# Fitting a helical minibinder to a LexA repressor DNA-binding domain

A surface that mixes exposed nonpolar groups with charged side chains poses a chemical problem: a binder must cover the former without stranding the latter away from water. Here the surface belongs to a LexA repressor DNA-binding domain-containing protein from a Chloroflexota bacterium, and the binder is an 88-residue helical miniprotein.

Target: MPAESKHSDSRQRRYDRLAVLDYIDTYIQTHQYSPSQRIIYRALKMSAPSVAHNALHALERQGLLTIKPMPRGWPTVLEITPLGVERLRQWRAEQEATSDEATQ

Starting binder: MSRRTRRRARRLIRREARRIARRLRRENEEDYRIFREFEEDREARRQVLRLFERVVEEDPNASEEDLLESLLNIIHTVFERFKERLAQ

The site includes a target loop running from Met70 to Pro75, another carrying Tyr33, and the basic residues Arg38, Arg42 and Lys68. Every structure and outcome below is a prediction, with no measured affinity behind it. Each trial edits the template, meaning the best binder so far, and is compared with it.

## Around target Tyr33 and Arg38

Trial 1 makes Leu51Ile, Val55Ile and Ser70Leu. Leu51 rests against target Gln32 and Val55 against target Tyr33, which Ser70 only grazes. The variant ranks far lower. No reliable pose emerges; added bulk near the tyrosine may crowd it, but that is conjecture.

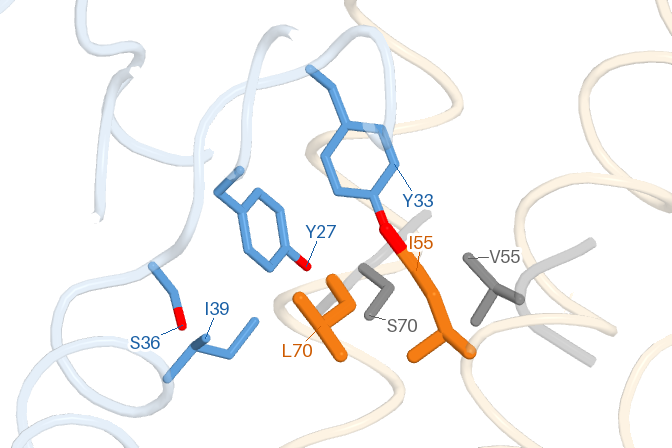
Ser70Leu and Val55Ile near target Tyr33, with old side chains gray, new ones orange and target residues blue. In every panel, a dashed line is a polar contact in that particular model; the text follows the consensus of the predictions, so the two can differ.

Trial 2 combines Arg50Glu, Val55Trp, Asp66Gln and Glu69Asn. Arg50 hydrogen-bonds to target Gln32, Val55 meets target Tyr33, and both acids pair with target Arg38, with Glu69 also bonding to target Ser36. Computed binding goes down, and the placement is uncertain. Neutralizing both acids and introducing a large indole are each plausible causes.

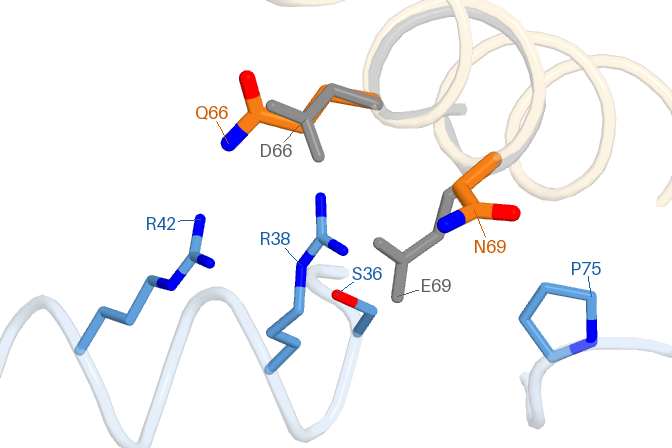
Glu69Asn and Asp66Gln near target Ser36, Arg38 and Arg42, with the variant laid onto the template's pose.

In trial 3, Ile20Ala shortens a contact with target Trp74, and Asp66Leu removes a partner of target Arg38. The rank is essentially unchanged, so the template stays. Ala20 still reaches the tryptophan, Leu66 has no lasting contact, and binder Glu27 gains a hydrogen bond to the backbone of target Arg72. The Asp66 salt bridge appears dispensable here.

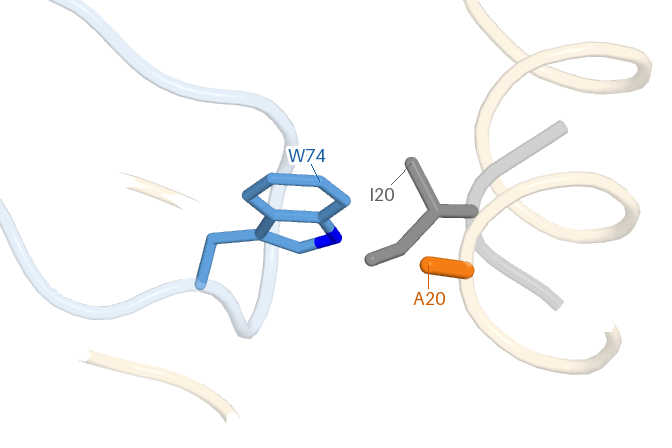
Ile20Ala beside target Trp74.

## The target loop from Met70 to Pro75

Trial 4 introduces Ile20Val, Arg54Gln and His76Asp. Ile20 touches target Trp74, and Arg54 bonds to the backbone of target His31. His76 lies against target Met70, Trp74 and Val77 and bonds to the backbone of target Pro75. Computed binding falls sharply, with no dependable pose. Burying a carboxylate among such nonpolar neighbors would probably be costly.

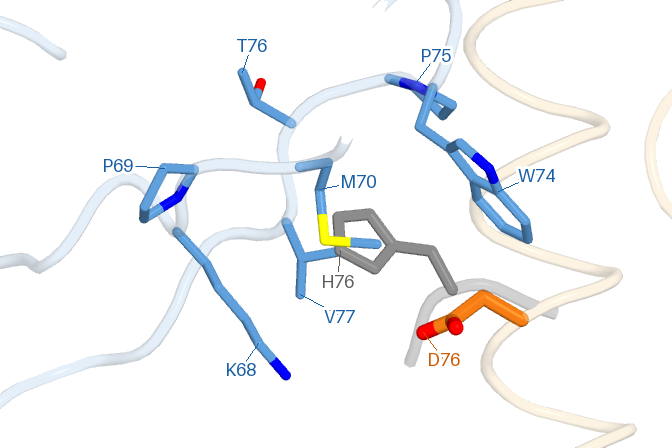
His76Asp among target Met70, Trp74, Pro75 and Val77.

Trial 5 pairs His76Trp, in that same niche, with Leu51Asn, at the contact with target Gln32. This variant ranks much lower and cannot be placed with confidence. Tryptophan may be too large for the niche, although the loss of nonpolar surface at 51 could also matter.

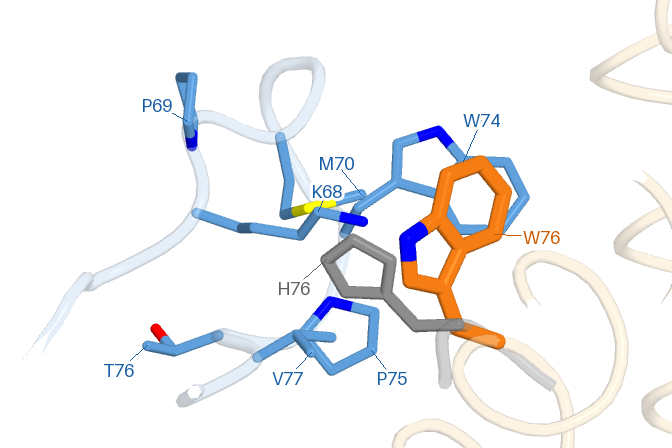
His76Trp among target Met70, Trp74, Pro75 and Val77.

Trial 6 makes Glu37Leu, Glu65Pro and His76Leu. Glu37 has no stable target contact, Glu65 just brushes target Arg38, and His76 occupies the niche. Computed binding rises greatly, and all three edits enter the template. Leu76 lies against target Met70, Trp74 and Pro75, while binder Arg23, Leu24 and Leu72 gain contact with the tryptophan. A nonpolar cluster seems to outweigh the histidine's lost hydrogen bond. Leu37 and Pro65 make no lasting contact, but could contribute through the binder's fold.

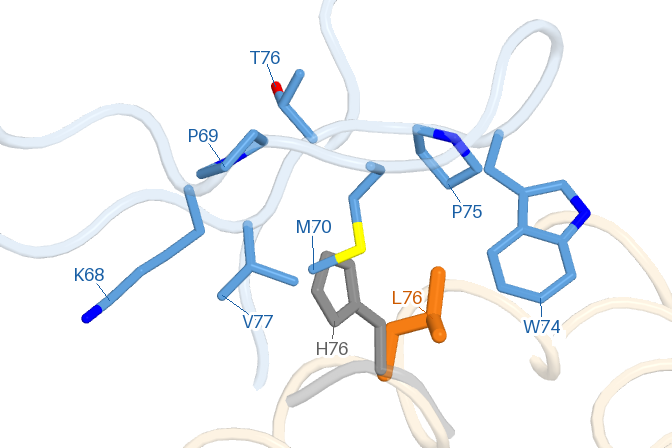
His76Leu among target Met70, Trp74, Pro75 and Val77.

Trial 7 applies Ile20Val, Arg23Leu, Leu24Pro and Arg81Phe. The first three positions all touch target Trp74; Arg23 and Arg81 bond to the backbones of target Arg72 and Gln32, respectively. The design ranks far lower, without a credible pose. Proline probably disrupts helix 1, and neither arginine's replacement can supply a side-chain hydrogen bond.

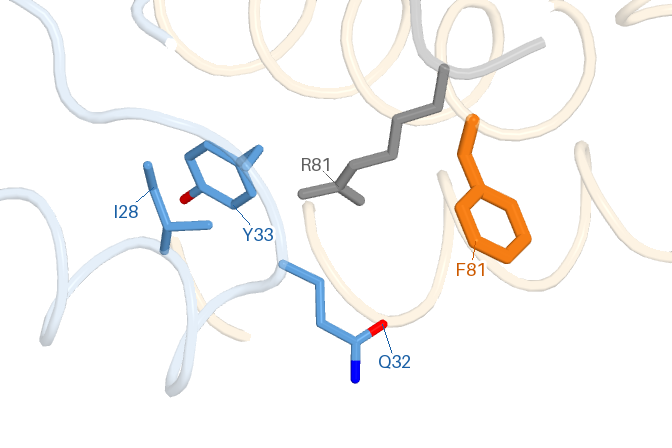
Arg81Phe near target Ile28, Gln32 and Tyr33.

Trial 8 tests Glu69Asp, Leu72Phe and Glu80Met. Glu69 pairs with target Arg38, Leu72 covers target Trp74 and Pro75, and Glu80 lies along target Lys68, Met70 and Val77. Computed binding drops steeply. Asp69 and Phe72 keep the old partners, but Met80 retains only target Met70, and binder Asn73 leaves target Pro75. The larger ring may displace helix 4, or methionine may cover the neighboring strands poorly.

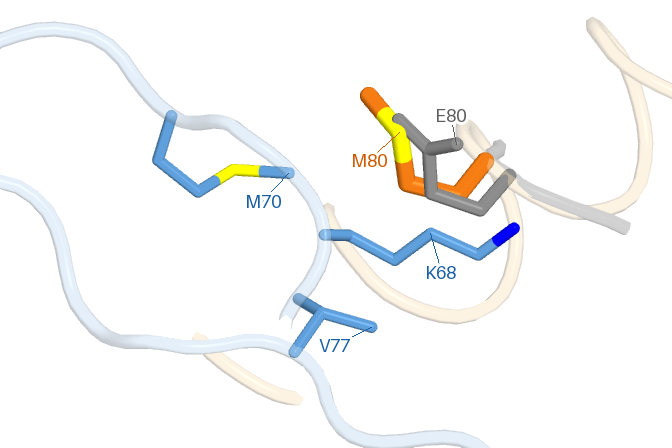
Glu80Met near target Lys68, Met70 and Val77.

Trial 9 changes two residues that touch target Trp74, with Ile20Val and Leu24Phe. The variant ranks higher and becomes the template. Val20 keeps its contact, while Phe24 spans target Pro71 and Trp74. Aromatic rings sit well against both proline and indole, a likely explanation, though the two edits are not separated.

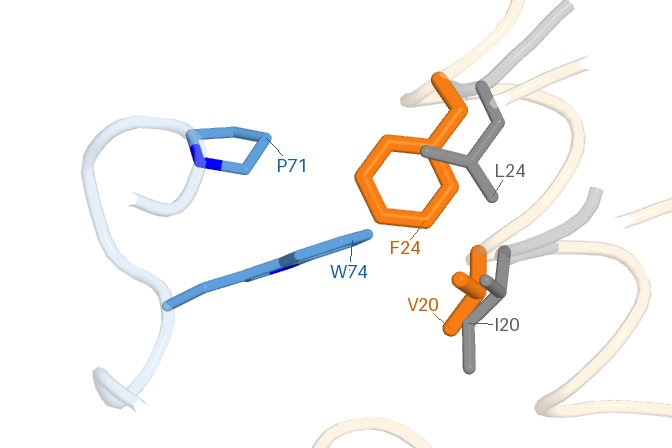
Leu24Phe and Ile20Val beside target Pro71 and Trp74.

## The loop and its charged flanks

In trial 10, Glu69Leu replaces the partner of target Arg38, and Glu80Arg reverses the charge beside target Lys68, Met70 and Val77. Computed binding goes far down, and no trustworthy pose results. Both edits remove acids from a basic surface, and the arginine may repel the lysine.

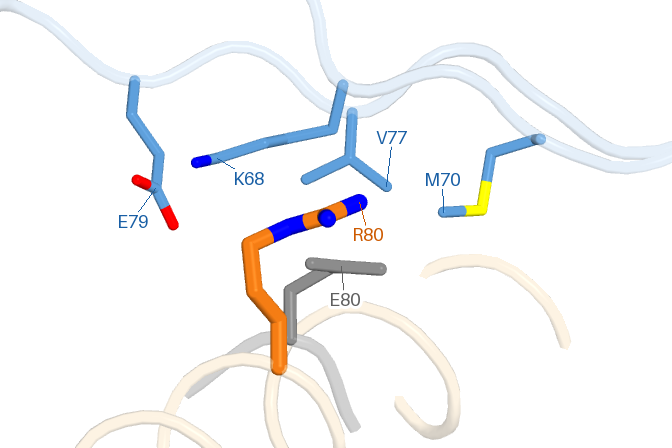
Glu80Arg near target Lys68, Met70, Val77 and Glu79.

Trial 11 makes Arg23Phe and Leu76Tyr. Arg23 touches target Pro71 and Trp74 and bonds to the backbone of target Arg72; Leu76 contacts target Met70, Trp74 and Pro75. The pair ranks much lower. Phe23 cannot make the hydrogen bond, Tyr76 misses target Pro75, and binder Phe24 loses the loop. The new rings may pry the cluster apart, despite salt bridges gained between binder Asp66 and target Arg38 and Arg42.

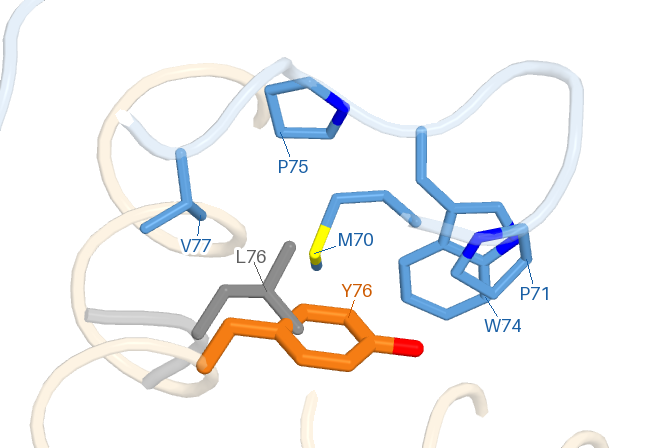
Leu76Tyr among target Met70, Trp74 and Pro75.

Trial 12 combines Glu27Lys, Leu72Trp and Glu80Arg. Glu27 skims target Pro71, Leu72 covers target Trp74 and Pro75, and Glu80 adjoins target Lys68. A large fall in computed binding follows, with the pose unresolved. Added positive charge is again suspect, as is the bulk at 72.

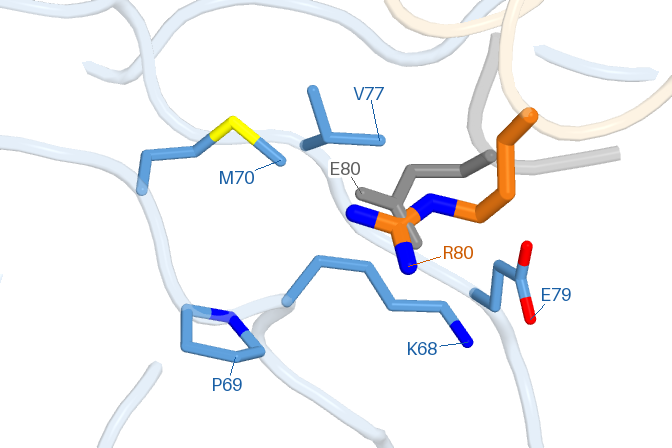
Glu80Arg near target Lys68, Met70 and Val77.

Trial 13 introduces Glu27Ile at the edge of target Pro71, Leu51Pro against target Gln32, and Leu76Met in the niche. It ranks far below the template. Ile27 now lies on target Pro71, but binder Phe24 loses that contact, and Met76 no longer reaches target Pro75. Pro51 still touches the glutamine, yet may distort helix 3.

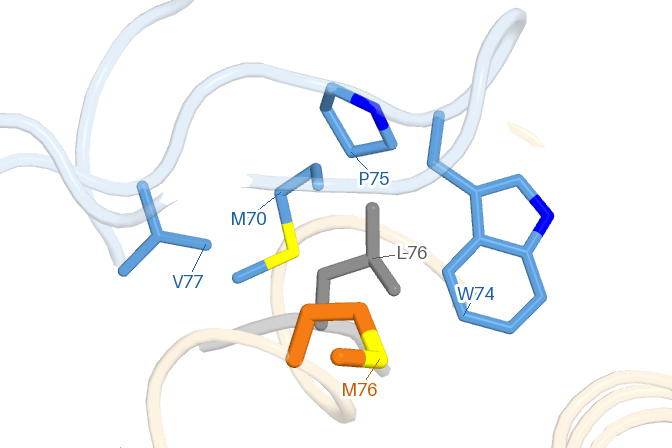
Leu76Met among target Met70, Trp74, Pro75 and Val77.

Trial 14 makes two conservative edits, Val20Leu against target Trp74 and Ile74Val against target Tyr33. Computed binding goes down markedly. Both positions keep their partners, although binder Leu72 loses the tryptophan. A shift in packing is possible, but the contacts hardly explain so large a change.

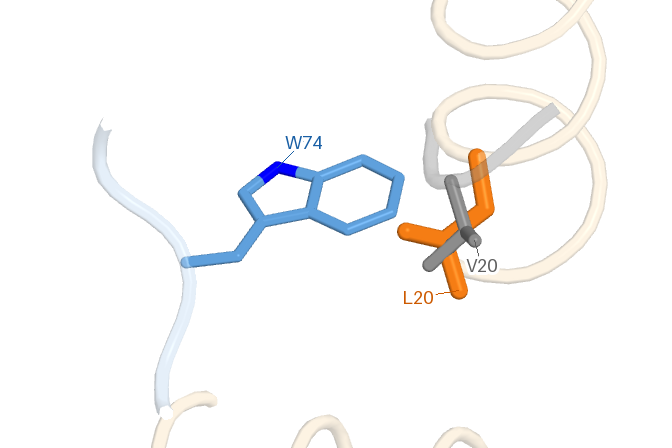
Val20Leu beside target Trp74.

Trial 15 tests Val20Ile, Glu69Tyr and Glu84Leu. Val20 touches target Trp74, Glu69 pairs with target Arg38, and Glu84 pairs with target Lys68 while lying near the like-charged target Glu79. The design ranks lower. Ile20 keeps its contact, Tyr69 spreads over target Ser36, Arg38 and Pro75, and Leu84 disengages. The new packing apparently fails to repay the lost salt bridges.

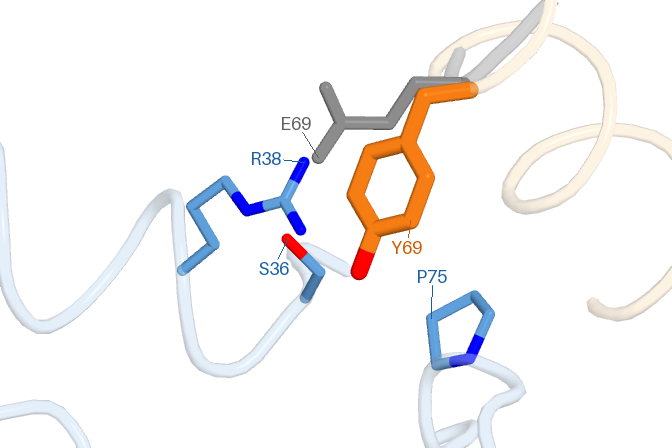
Glu69Tyr near target Ser36, Arg38 and Pro75.

## Along binder helices 3 and 4

Trial 16 makes Ala44Leu, Glu69Asp, Asn73Ser and Glu80Val. Ala44 has no regular target contact, Glu69 pairs with target Arg38, Asn73 touches target Tyr33 and Pro75, and Glu80 lies along target Lys68, Met70 and Val77. Computed binding goes up, and all four edits are carried forward.

Asp69 bonds to target Ser36 and rests against target Arg38, while binder Asp66 bridges to target Arg38 and Arg42. Ser73 keeps the tyrosine, Val80 keeps the lysine and valine, and Leu44 stays out of contact. Shorter side chains may let helix 4 sit more snugly. Glu69Asp also appears in trial 8, so it does not ensure a gain by itself.

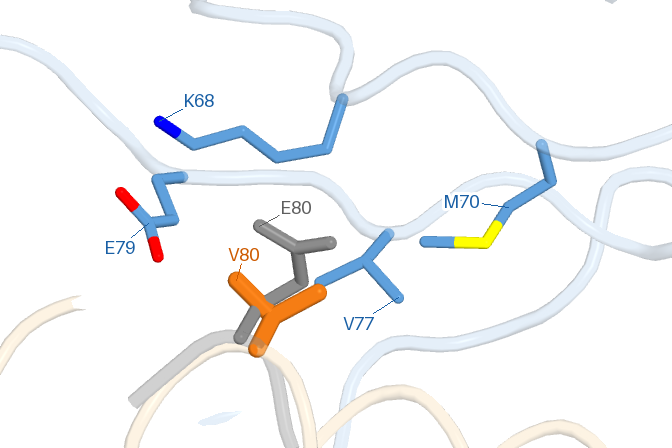
Glu80Val near target Lys68, Met70 and Val77.

Trial 17 applies Val20Trp, Ser70Trp and Arg81Leu. Val20 contacts target Trp74, Ser70 grazes target Tyr33, and Arg81 bonds to the backbone of target Gln32. The variant ranks far lower and has no convincing pose. The indoles may not fit, and leucine cannot replace the hydrogen bond.

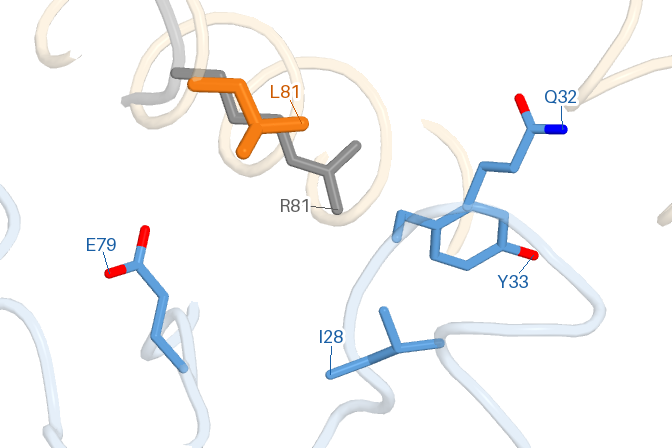
Arg81Leu near target Ile28, Gln32 and Tyr33.

Trial 18 combines Asp69Gln, Leu76Val and Arg81Tyr. Asp69 bonds to target Ser36, Leu76 fills the niche, and Arg81 holds the backbone of target Gln32. Computed binding declines sharply. Gln69 scarcely reaches the serine, and Tyr81 turns toward target Lys68 and Glu79. Val76 keeps leucine's partners, but binder Arg23 and Phe24 lose target Pro71, and binder Thr77 loses its bond to the backbone of target Ser34. The lost polar anchors may let the binder shift.

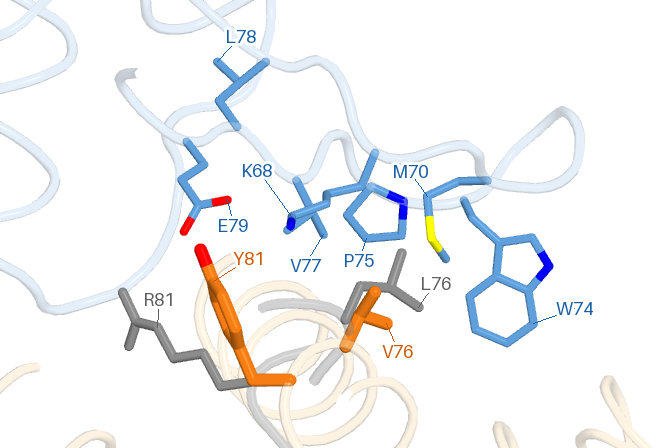
Leu76Val and Arg81Tyr near target Lys68, Met70, Trp74, Pro75 and Glu79.

Trial 19 makes Arg54Gly, Glu58Ala, Leu72Val and Leu76Ser. Arg54 bonds to the backbone of target Thr30, Glu58 brushes target His31, and both leucines touch target Trp74 and Pro75. This design ranks lower. Gly54 and Ala58 lose contact, Val72 keeps its partners, and Ser76 touches only target Met70. Binder Arg23 and Phe24 slip off the tryptophan toward a rearranged set of loop contacts, suggesting poorer cover for the indole.

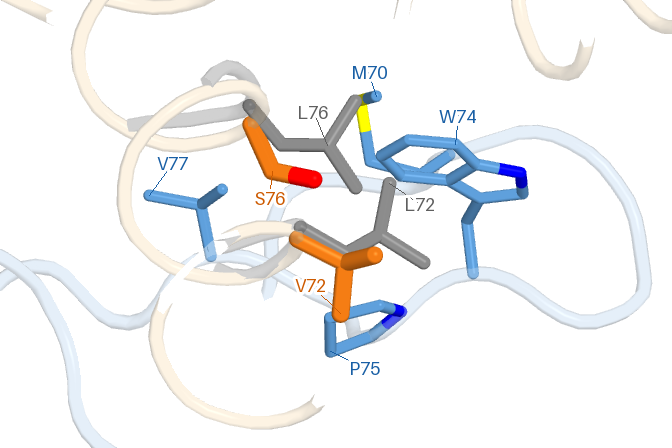
Leu76Ser and Leu72Val near target Met70, Trp74 and Pro75.

## What the target favors

The best design is the template from trial 16, which ranks far higher than the start and has a confidently predicted interface. It carries Ile20Val, Leu24Phe, Glu37Leu, Ala44Leu, Glu65Pro, Glu69Asp, Asn73Ser, His76Leu and Glu80Val.

Final binder: MSRRTRRRARRLIRREARRVARRFRRENEEDYRIFRLFEEDRELRRQVLRLFERVVEEDPNASEPDLLDSLLSIILTVFVRFKERLAQ

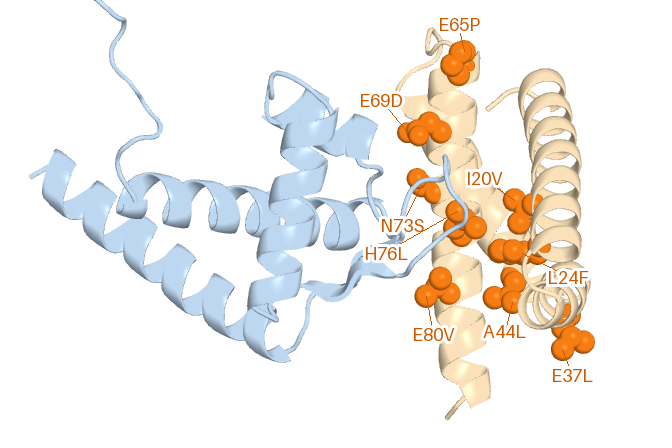
The final complex, with the target pale blue, the binder pale orange and side chains that differ from the start shown as orange spheres.

Because every trial changes several residues, preferences at single positions remain inferences. The predictions favor a fitted nonpolar cluster around target Met70, Pro71, Trp74 and Pro75: leucine at binder positions 72 and 76, phenylalanine at 24 and a modest aliphatic residue at 20. Target Tyr33 is covered by binder Val55, Ser73, Ile74 and Thr77, with Leu51 against the adjacent target Gln32 and a compact Val80 on the target's strands.

Around these patches, the predictions favor keeping binder arginines 23, 54 and 81, which hydrogen-bond to the target's backbone. Acids at binder positions 69 and 84, and less critically 66, complement the target's basic side chains. The changes to avoid are large aromatic rings at 72 or 76, bulk at 70, charge at 76, positive charge at 80, and proline within helix 1 or 3.